The target is a glycosyltransferase family 2 protein from Enterobacteriaceae.

Target sequence: MSETSLVSVYITTRNRPDMLDRALASLTKQTFRNFEVLICNDNSEAKYLSYYTNVIEKYNNSFNGLVYIVNENTMGACYSRNILIHQAKGEFVTGLDDDDYFFRKDLNFLFHLVS

Starting nanobody, numbered sequentially rather than by an antibody scheme: QVQLQESGGGLEQPGGSLRLSCATSGVIGNIKSLGWYRQAPGKQRELVATFLGSRIRIYADFVEGRFTISRDNAKNTVYLQMNGLRPEDTAVYYCHAKIENYELGTEDDYWGQGTQVTVSS

Modelled complex:
């Protein structure tokens, strides 16, 4: 398994843009860098829309790739993960809920476990 | 004067593929977003996929992984690869850019003429 294999990290989120911000910040601190991030906002309430936009734009240049999808109706975590996985380009795919975070070496650790 | 020229539309079977292209020219200023909208008969124009800035790709949920937006900056062209086409994808597809005018401090929207995509039922 190549050390340069792309990893796709998918994140589902609803009504918690502060928690998404925290999750993304933790990903910027990973020592393994060859990953893309995919985010599905599962029809968060309108009052959060500008906060979500600000969070997404904050990380515009922080990752190899950033995909953002907003569901028009609340569809739940399983549907949201499925649409993100269909957009993912990585050889490996892993999830991170918006209230989770990776410690600095979590992606590197996971990559070495699979190799 | 900004120009957006679409191409690549046509008639396709369900499950088929099309690749749309949008060549941009005459841009003076910073492109804030560049991508694709569509409008089906009797419906409002809706986002399909767009770049926000240089690296963020935004997709509508109905895309469901079937379409991929990409760009070639050397050719000033944005693409929409459309796979797994469905009759519901039948629409006029428009290239759209939002461009910042540094001299006026404004952001303006620009639209192409549209290209028809038809997926037979």
């Amino acid at each position: 398994m190549s050390e340069t294999s792309l990893v796709s990290v998918y994140i589902t989120t609803r009504n918690r843009p502060d928690m998404l911000d925290r999750a993304l910040a933790s990903l910027t601190k990973q020592t393994f860098r060859n990953f893309e991030v995919l985010i599905c906002n599962d029809n968060s309430e309108a009052k959060y829309l500008s906060y979500y936009t600000n969070v997404i734009e904050k990380y515009n240049n922080s990752f190899n790739g950033l995909v953002y999808i907003v569901n028009e109706n609340t569809m739940g975590a399983c549907y949201s993960r499925n649409i993100l996985i269909h957009q993912a380009k990585g050889e490996f795919v892993t999830g991170l809920d918006d209230d989770d975070y990776f410690f600095r070496k979590d992606l590197n650790f996971l990559f070495h476990l699979v190799s | 004067q900004v120009q957006l020229q679409e191409s690549g539309g046509g008639l396709e079977q369900p499950g088929g593929s099309l690749r749309l292209s949008c060549a941009t020219s005459g841009v003076i200023g910073n492109i804030k977003s560049l991508g694709w909208y569509r409008q089906a008969p009797g419906k409002q124009r809706e986002l399909v996929a767009t770049f926000l800035g240089s690296r963020i790709r935004i997709y509508a949920d109905f895309v469901e992984g079937r379409f991929t937006i990409s760009r070639d900056n050397a050719k000033n062209t944005v693409y929409l690869q459309m796979n797994g086409l469905r009759p519901e994808d039948t629409a006029v597809y428009y290239c759209h850019a939002k461009i910042e005018n540094y001299e006026l401090g404004t952001e303006d929207d620009y639209w192409g003429q549209g290209t028809q995509v038809t997926v037979s039922s």

The structures and effects we discuss are computed predictions, plausible but never checked by measurement.

We begin with Y59T, and this variant is predicted to bind far less strongly than its parent, the starting design. Binder Y59 sits in CDR2, where its backbone pairs with target Y68 and its ring lies against target V67, I69 and Q87. With threonine, the model cannot place the nanobody reliably, perhaps because so short a side chain leaves that surface uncovered.

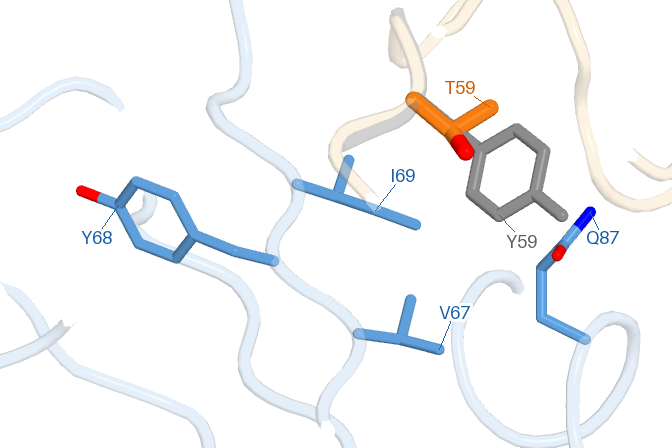
Y59T laid onto the parent's pose, with the old side chain gray, the new one orange, and target V67, Y68, I69 and Q87 blue. Here and below, any dashes link polar atoms that lie close in one sampled model; the description keeps to bonds found in a majority of the models.

Next we model L52Q, and it appears to impair binding severely. Binder L52, also in CDR2, rests against E57 on a target helix. Glutamine is similar in size but polar, and no dependable pose emerges, so leucine's nonpolar character probably matters.

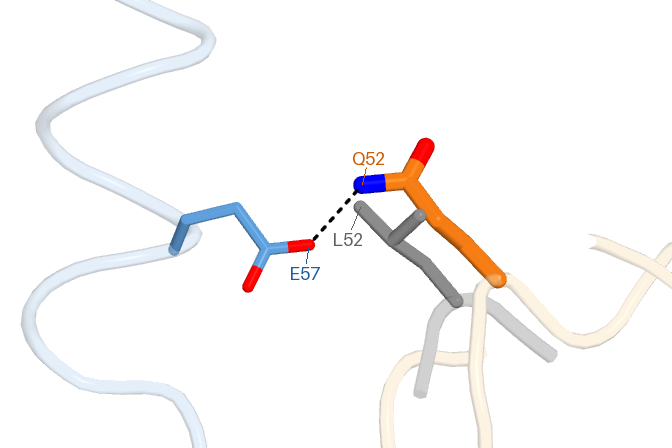
L52Q beside target E57.

It would seem that Y59E leaves predicted affinity much lower. Again the model finds no convincing complex. Glutamate replaces the ring with a charge, likely a poor partner for the target's nonpolar V67 and I69.

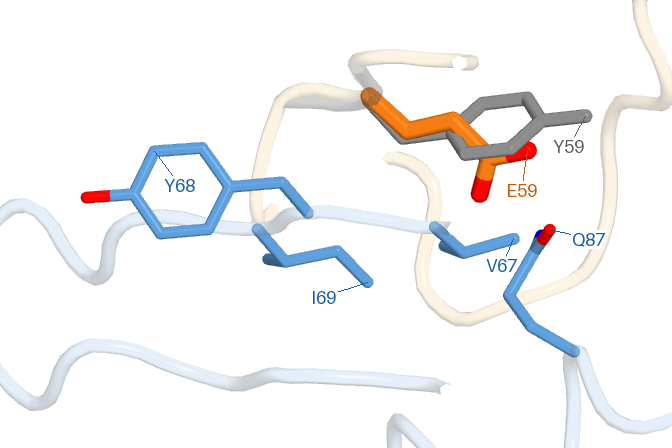
Y59E laid onto the parent's pose, near target V67, Y68, I69 and Q87.

Our summary for R55K is a neutral change in predicted binding. The CDR2 arginine hydrogen-bonds to the backbone of target F63, while lysine only brushes N60, N61, F63 and L66. That particular bond looks dispensable, at least with a long, positive side chain still present. We stay with arginine.

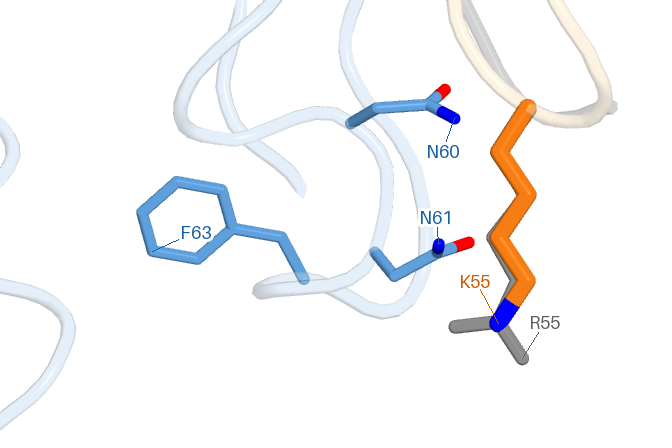
R55K near target N60, N61 and F63.

The G53R variant is a keeper, predicted to bind better. Glycine at this CDR2 position has no steady contact. Arginine forms a salt bridge with target E57 and leans on N60, while binder R55 settles against target N60 and N61. Pairing a positive charge with that glutamate plausibly explains the gain, and this becomes the parent.

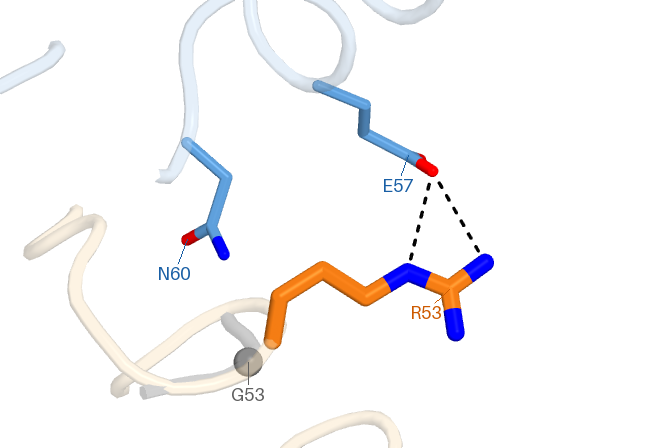
G53R with target E57 and N60.

Once S54E is in the sequence, affinity is expected to be higher. The CDR2 serine only grazes target N60, and glutamate makes no lasting contact. Elsewhere, binder framework residue E64 comes to rest on target I83, but the contacts give no clear explanation. We carry S54E forward.

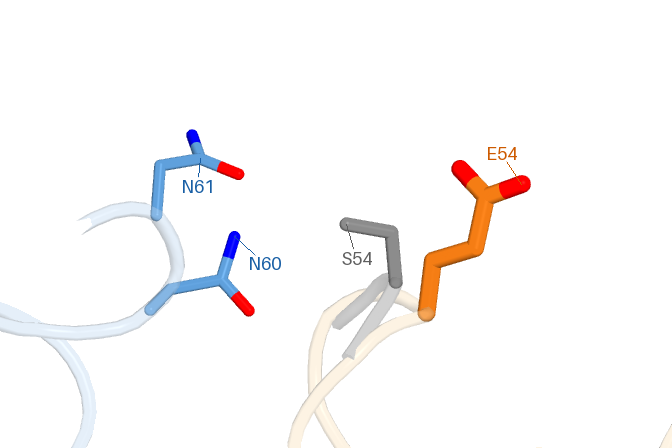
S54E near target N60 and N61.

It seems that the N30D+S33E variant binds about as strongly as the parent in the model. Neither CDR1 position holds a contact before or after, so the added negative charges find no partner. Binder E64 leaves target I83 at no evident cost. The parent stands.

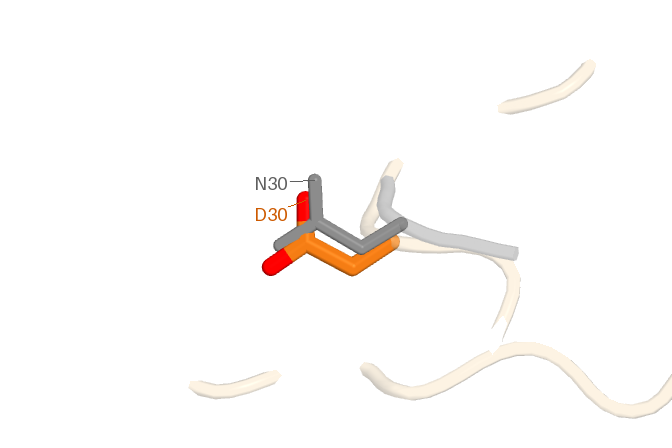
N30D, with no target residue close enough to be drawn.

Now we model Y59S, and it appears to impair binding. Serine keeps the backbone pairing with target Y68 and extends it to V70, while binder D61 gains hydrogen bonds to target V70 and Y79. But the ring's packing disappears, as do the contacts of binder E64, F67 and T68 with target I83, Q87 and K89, respectively. The new bonds apparently cannot compensate. Why serine is tolerated better than threonine is unclear.

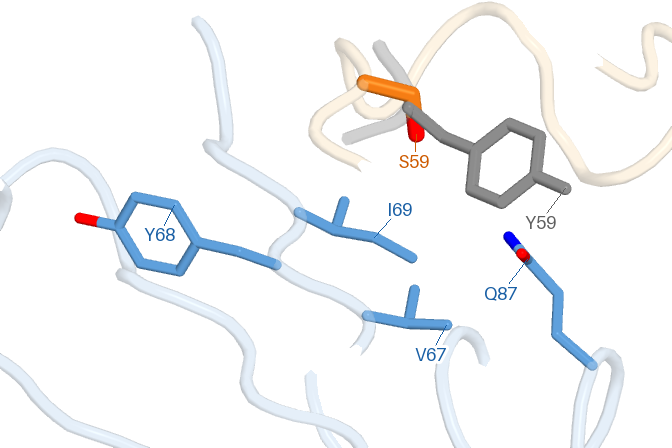
Y59S near target V67, Y68, I69 and Q87.

It would seem that L52K leaves predicted affinity far lower. You might expect lysine to pair with target E57, which the leucine touches, yet the model settles on no reliable pose. Taken with glutamine, this suggests that position 52 needs nonpolar packing even beside an acidic residue.

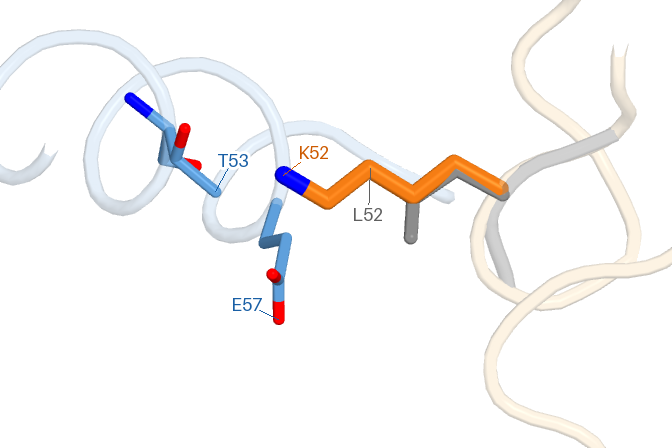
L52K laid onto the parent's pose, near target T53 and E57.

For R53H+I56K, the summary is a large predicted setback. In the parent, binder R53 forms the salt bridge with target E57, and binder I56, in CDR2, nestles against the target's own I56, N60 and L66. The variant has no trustworthy pose. Histidine is shorter and mostly uncharged, and lysine brings charge into a largely nonpolar spot, so either edit could be responsible.

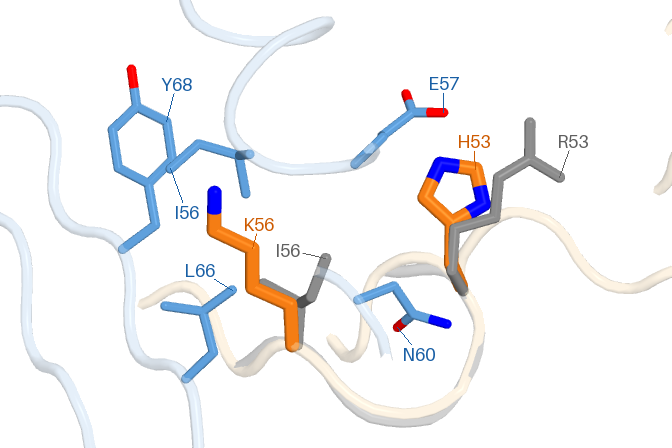
R53H+I56K laid onto the parent's pose, near target I56, E57, N60, L66 and Y68.

The K32R+S33F variant is one to keep, with better predicted binding. In CDR1, K32 only skims target E57, whereas arginine forms a salt bridge with it and hydrogen-bonds to target N54. Position 33 goes from no steady contact to a light touch on target T53.

The rest of the interface shifts too. Binder I56 reaches target E57 and binder D61 bonds to target Y79, while binder Y59, E64 and F67 lose hold of target I69, I83 and Q87, respectively. The new salt bridge is an attractive explanation, but we cannot separate the two edits. Both enter the parent.

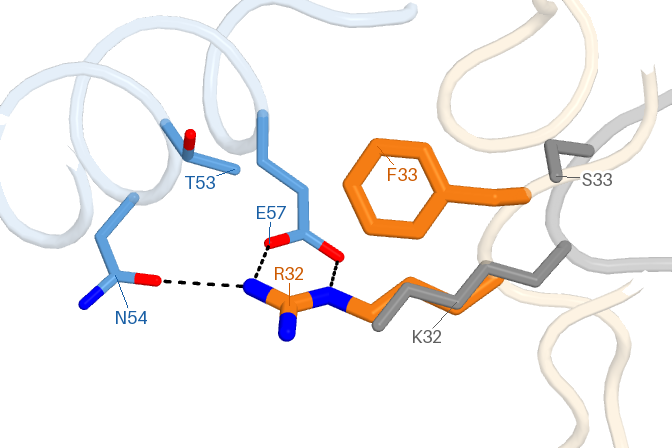
K32R+S33F with target T53, N54 and E57.

With I58M in the sequence, affinity is expected to be essentially unchanged. Binder I58, in CDR2, lies against target Y68, and methionine does the same, with some reshuffling of contacts at binder E54 and R55. Another nonpolar side chain apparently serves as well, and we retain isoleucine.

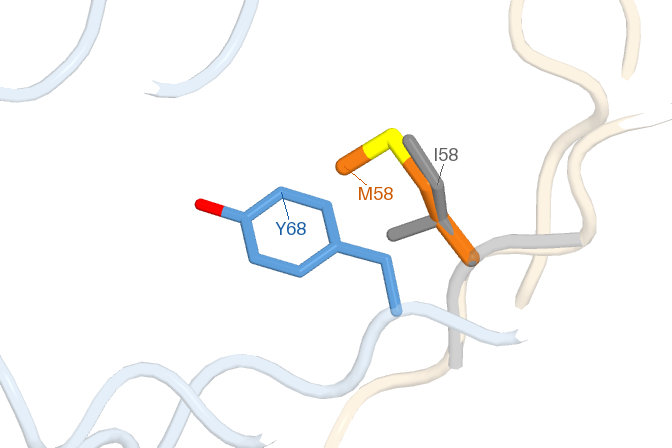
I58M beside target Y68.

The I56Y+I58Y variant seems, by prediction, to bind far less strongly than the parent. One isoleucine fits among target I56, E57, N60 and L66, and the other against target Y68. With two tyrosines, the model cannot dock the nanobody convincingly. Crowding is a reasonable guess, though this round cannot say at which position.

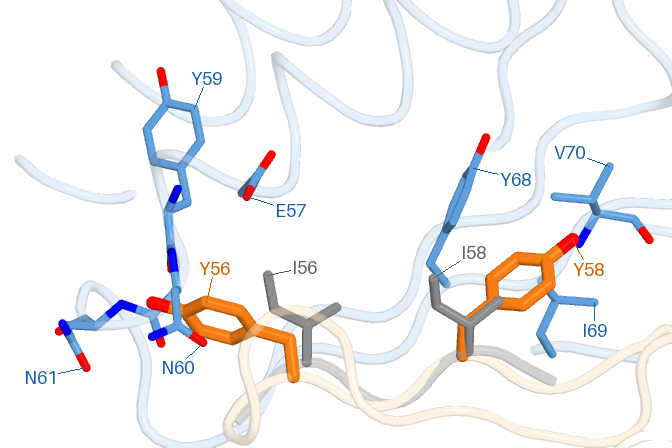
I56Y+I58Y laid onto the parent's pose, near target E57, Y59, N60, N61, Y68, I69 and V70.

Here we model I58V, and it appears to leave binding unaffected. Valine is one carbon smaller but still meets target Y68. Binder F33, R55 and D61 gain contacts with target T53, N64 and V70, respectively, without a net benefit. The parent is unchanged.

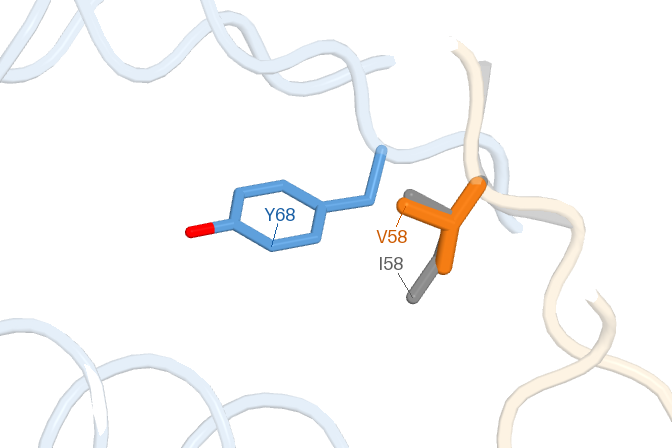
I58V beside target Y68.

It would seem that I58Q leaves computed affinity much lower, and no dependable pose remains. Glutamine is about as long as the tolerated methionine, so its polar amide, where isoleucine offers hydrocarbon to target Y68, is the likelier problem.

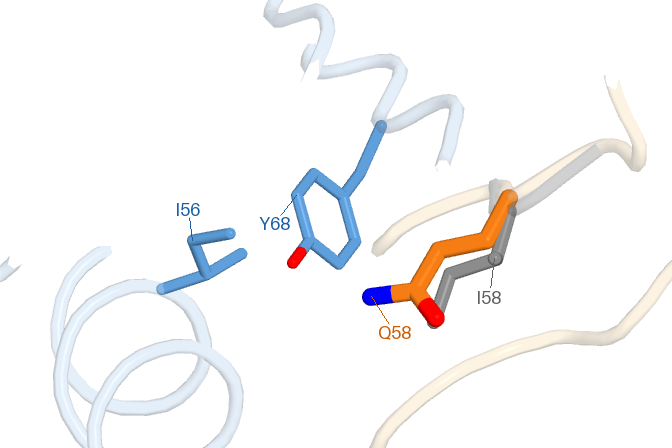
I58Q laid onto the parent's pose, near target I56 and Y68.

I58S sums up as a major predicted setback. Serine is both small and polar, and the model again finds no reliable placement. This fits the idea that target Y68 needs a nonpolar partner.

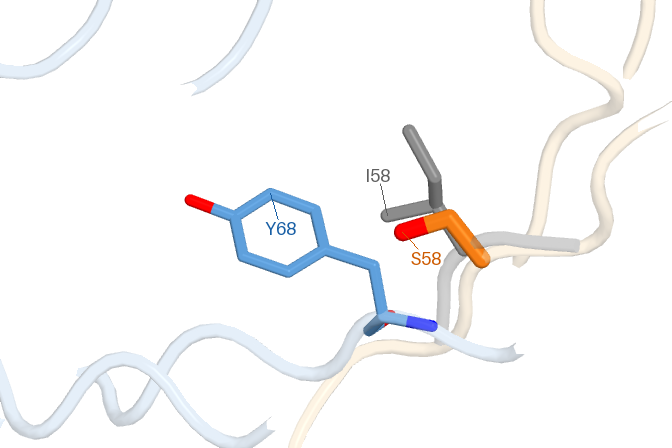
I58S laid onto the parent's pose, beside target Y68.

The R55L variant is one to drop, predicted to bind worse. Leucine keeps the main-chain hydrogen bond to target N60 and sits against N60 and N61, but cannot make arginine's side-chain bonds to the backbone of N60 and F63. A new bond from binder D61 to target V70 does not rescue it. Since lysine was tolerated in an earlier parent, a long, positive side chain may matter more here than any single bond.

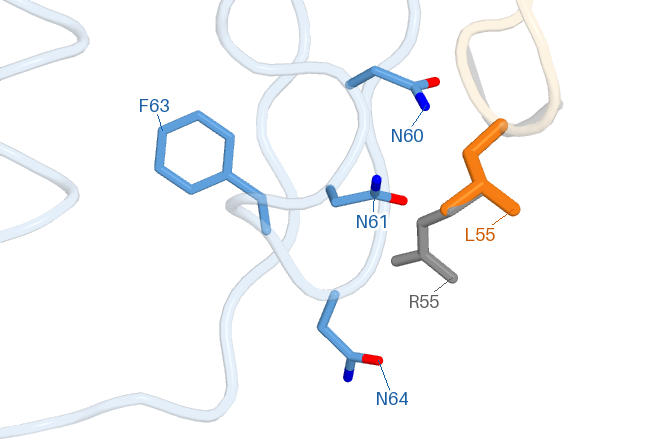
R55L near target N60, N61, F63 and N64.

Once I56F is in the sequence, affinity is expected to be far lower, and the pose becomes uncertain. Phenylalanine is still nonpolar, so its ring is probably the wrong size or shape for the space among target I56, E57, N60 and L66. Bulk at this position could also account for the double tyrosine result.

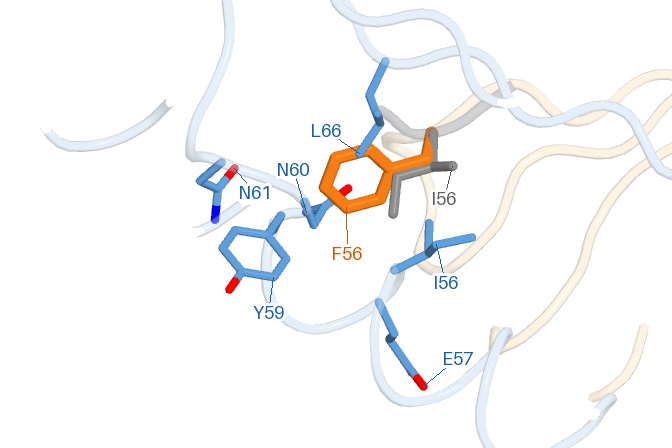
I56F laid onto the parent's pose, near target I56, E57, Y59, N60, N61 and L66.

The I56V+Y59R variant seems, in the model, to bind less strongly than the parent. Valine still touches target I56, N60 and L66 but no longer E57. Arginine pairs its backbone with target Y68 and V70 and hydrogen-bonds to Q87, yet lacks tyrosine's packing on V67 and Q87. Neighboring contacts rearrange, with binder R55 loosening its hold on target N60. Reduced packing at either edited position could explain the loss, and we keep neither edit.

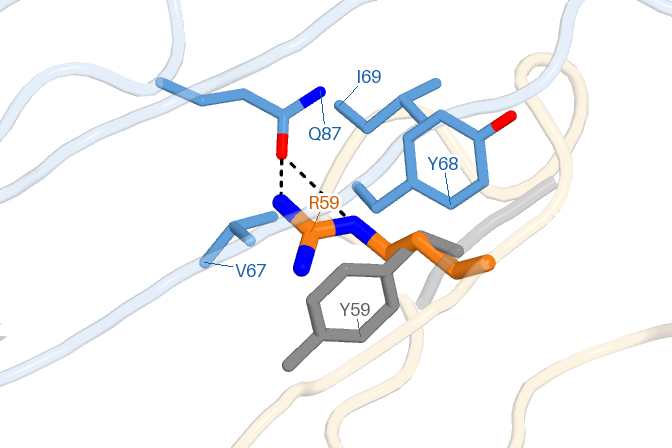
Y59R near target V67, Y68, I69 and Q87.

The best design overall therefore carries K32R+S33F+G53R+S54E. It is predicted to bind far better than the starting nanobody, with a confidently modelled interface.

Its sequence is: QVQLQESGGGLEQPGGSLRLSCATSGVIGNIRFLGWYRQAPGKQRELVATFLRERIRIYADFVEGRFTISRDNAKNTVYLQMNGLRPEDTAVYYCHAKIENYELGTEDDYWGQGTQVTVSS

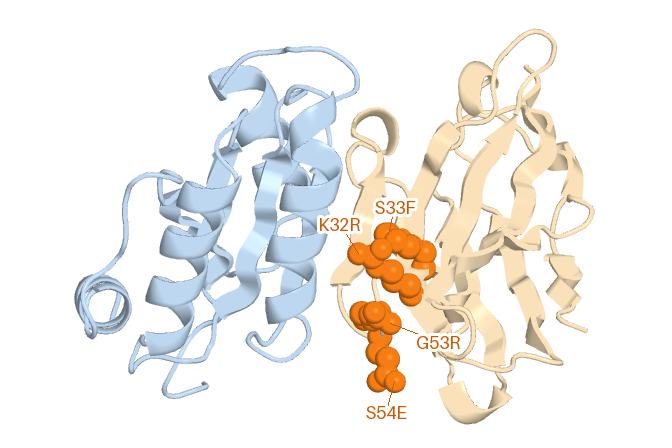
The final complex, with the target pale blue, the binder pale orange, and side chains that differ from the start as orange spheres.

So what does this target want? The predictions favor an interface carried mainly by CDR2, with the backbone of binder R57 and Y59 paired against the target strand at L66 and Y68. They favor tyrosine at binder position 59 to cover target V67 and Q87, and a medium-sized nonpolar residue at 58, whether isoleucine, valine or methionine, against target Y68. Leucine at 52 and isoleucine at 56 supply the packing on the target helix.

Around that core, the predictions favor positive charge: arginine at binder position 53 for target E57, and arginine or lysine at 55 beside the target's N60 to F63 loop. Arginine at 32 also reaches target E57, though its benefit is seen only together with F33. Glutamate at 54 is favored for reasons the contacts do not reveal.

The predictions argue against polar or charged replacements at binder positions 52 and 58, an aromatic ring at 56, leucine at 55, and trading the tyrosine at 59 for a small or charged residue, even when new hydrogen bonds come with it.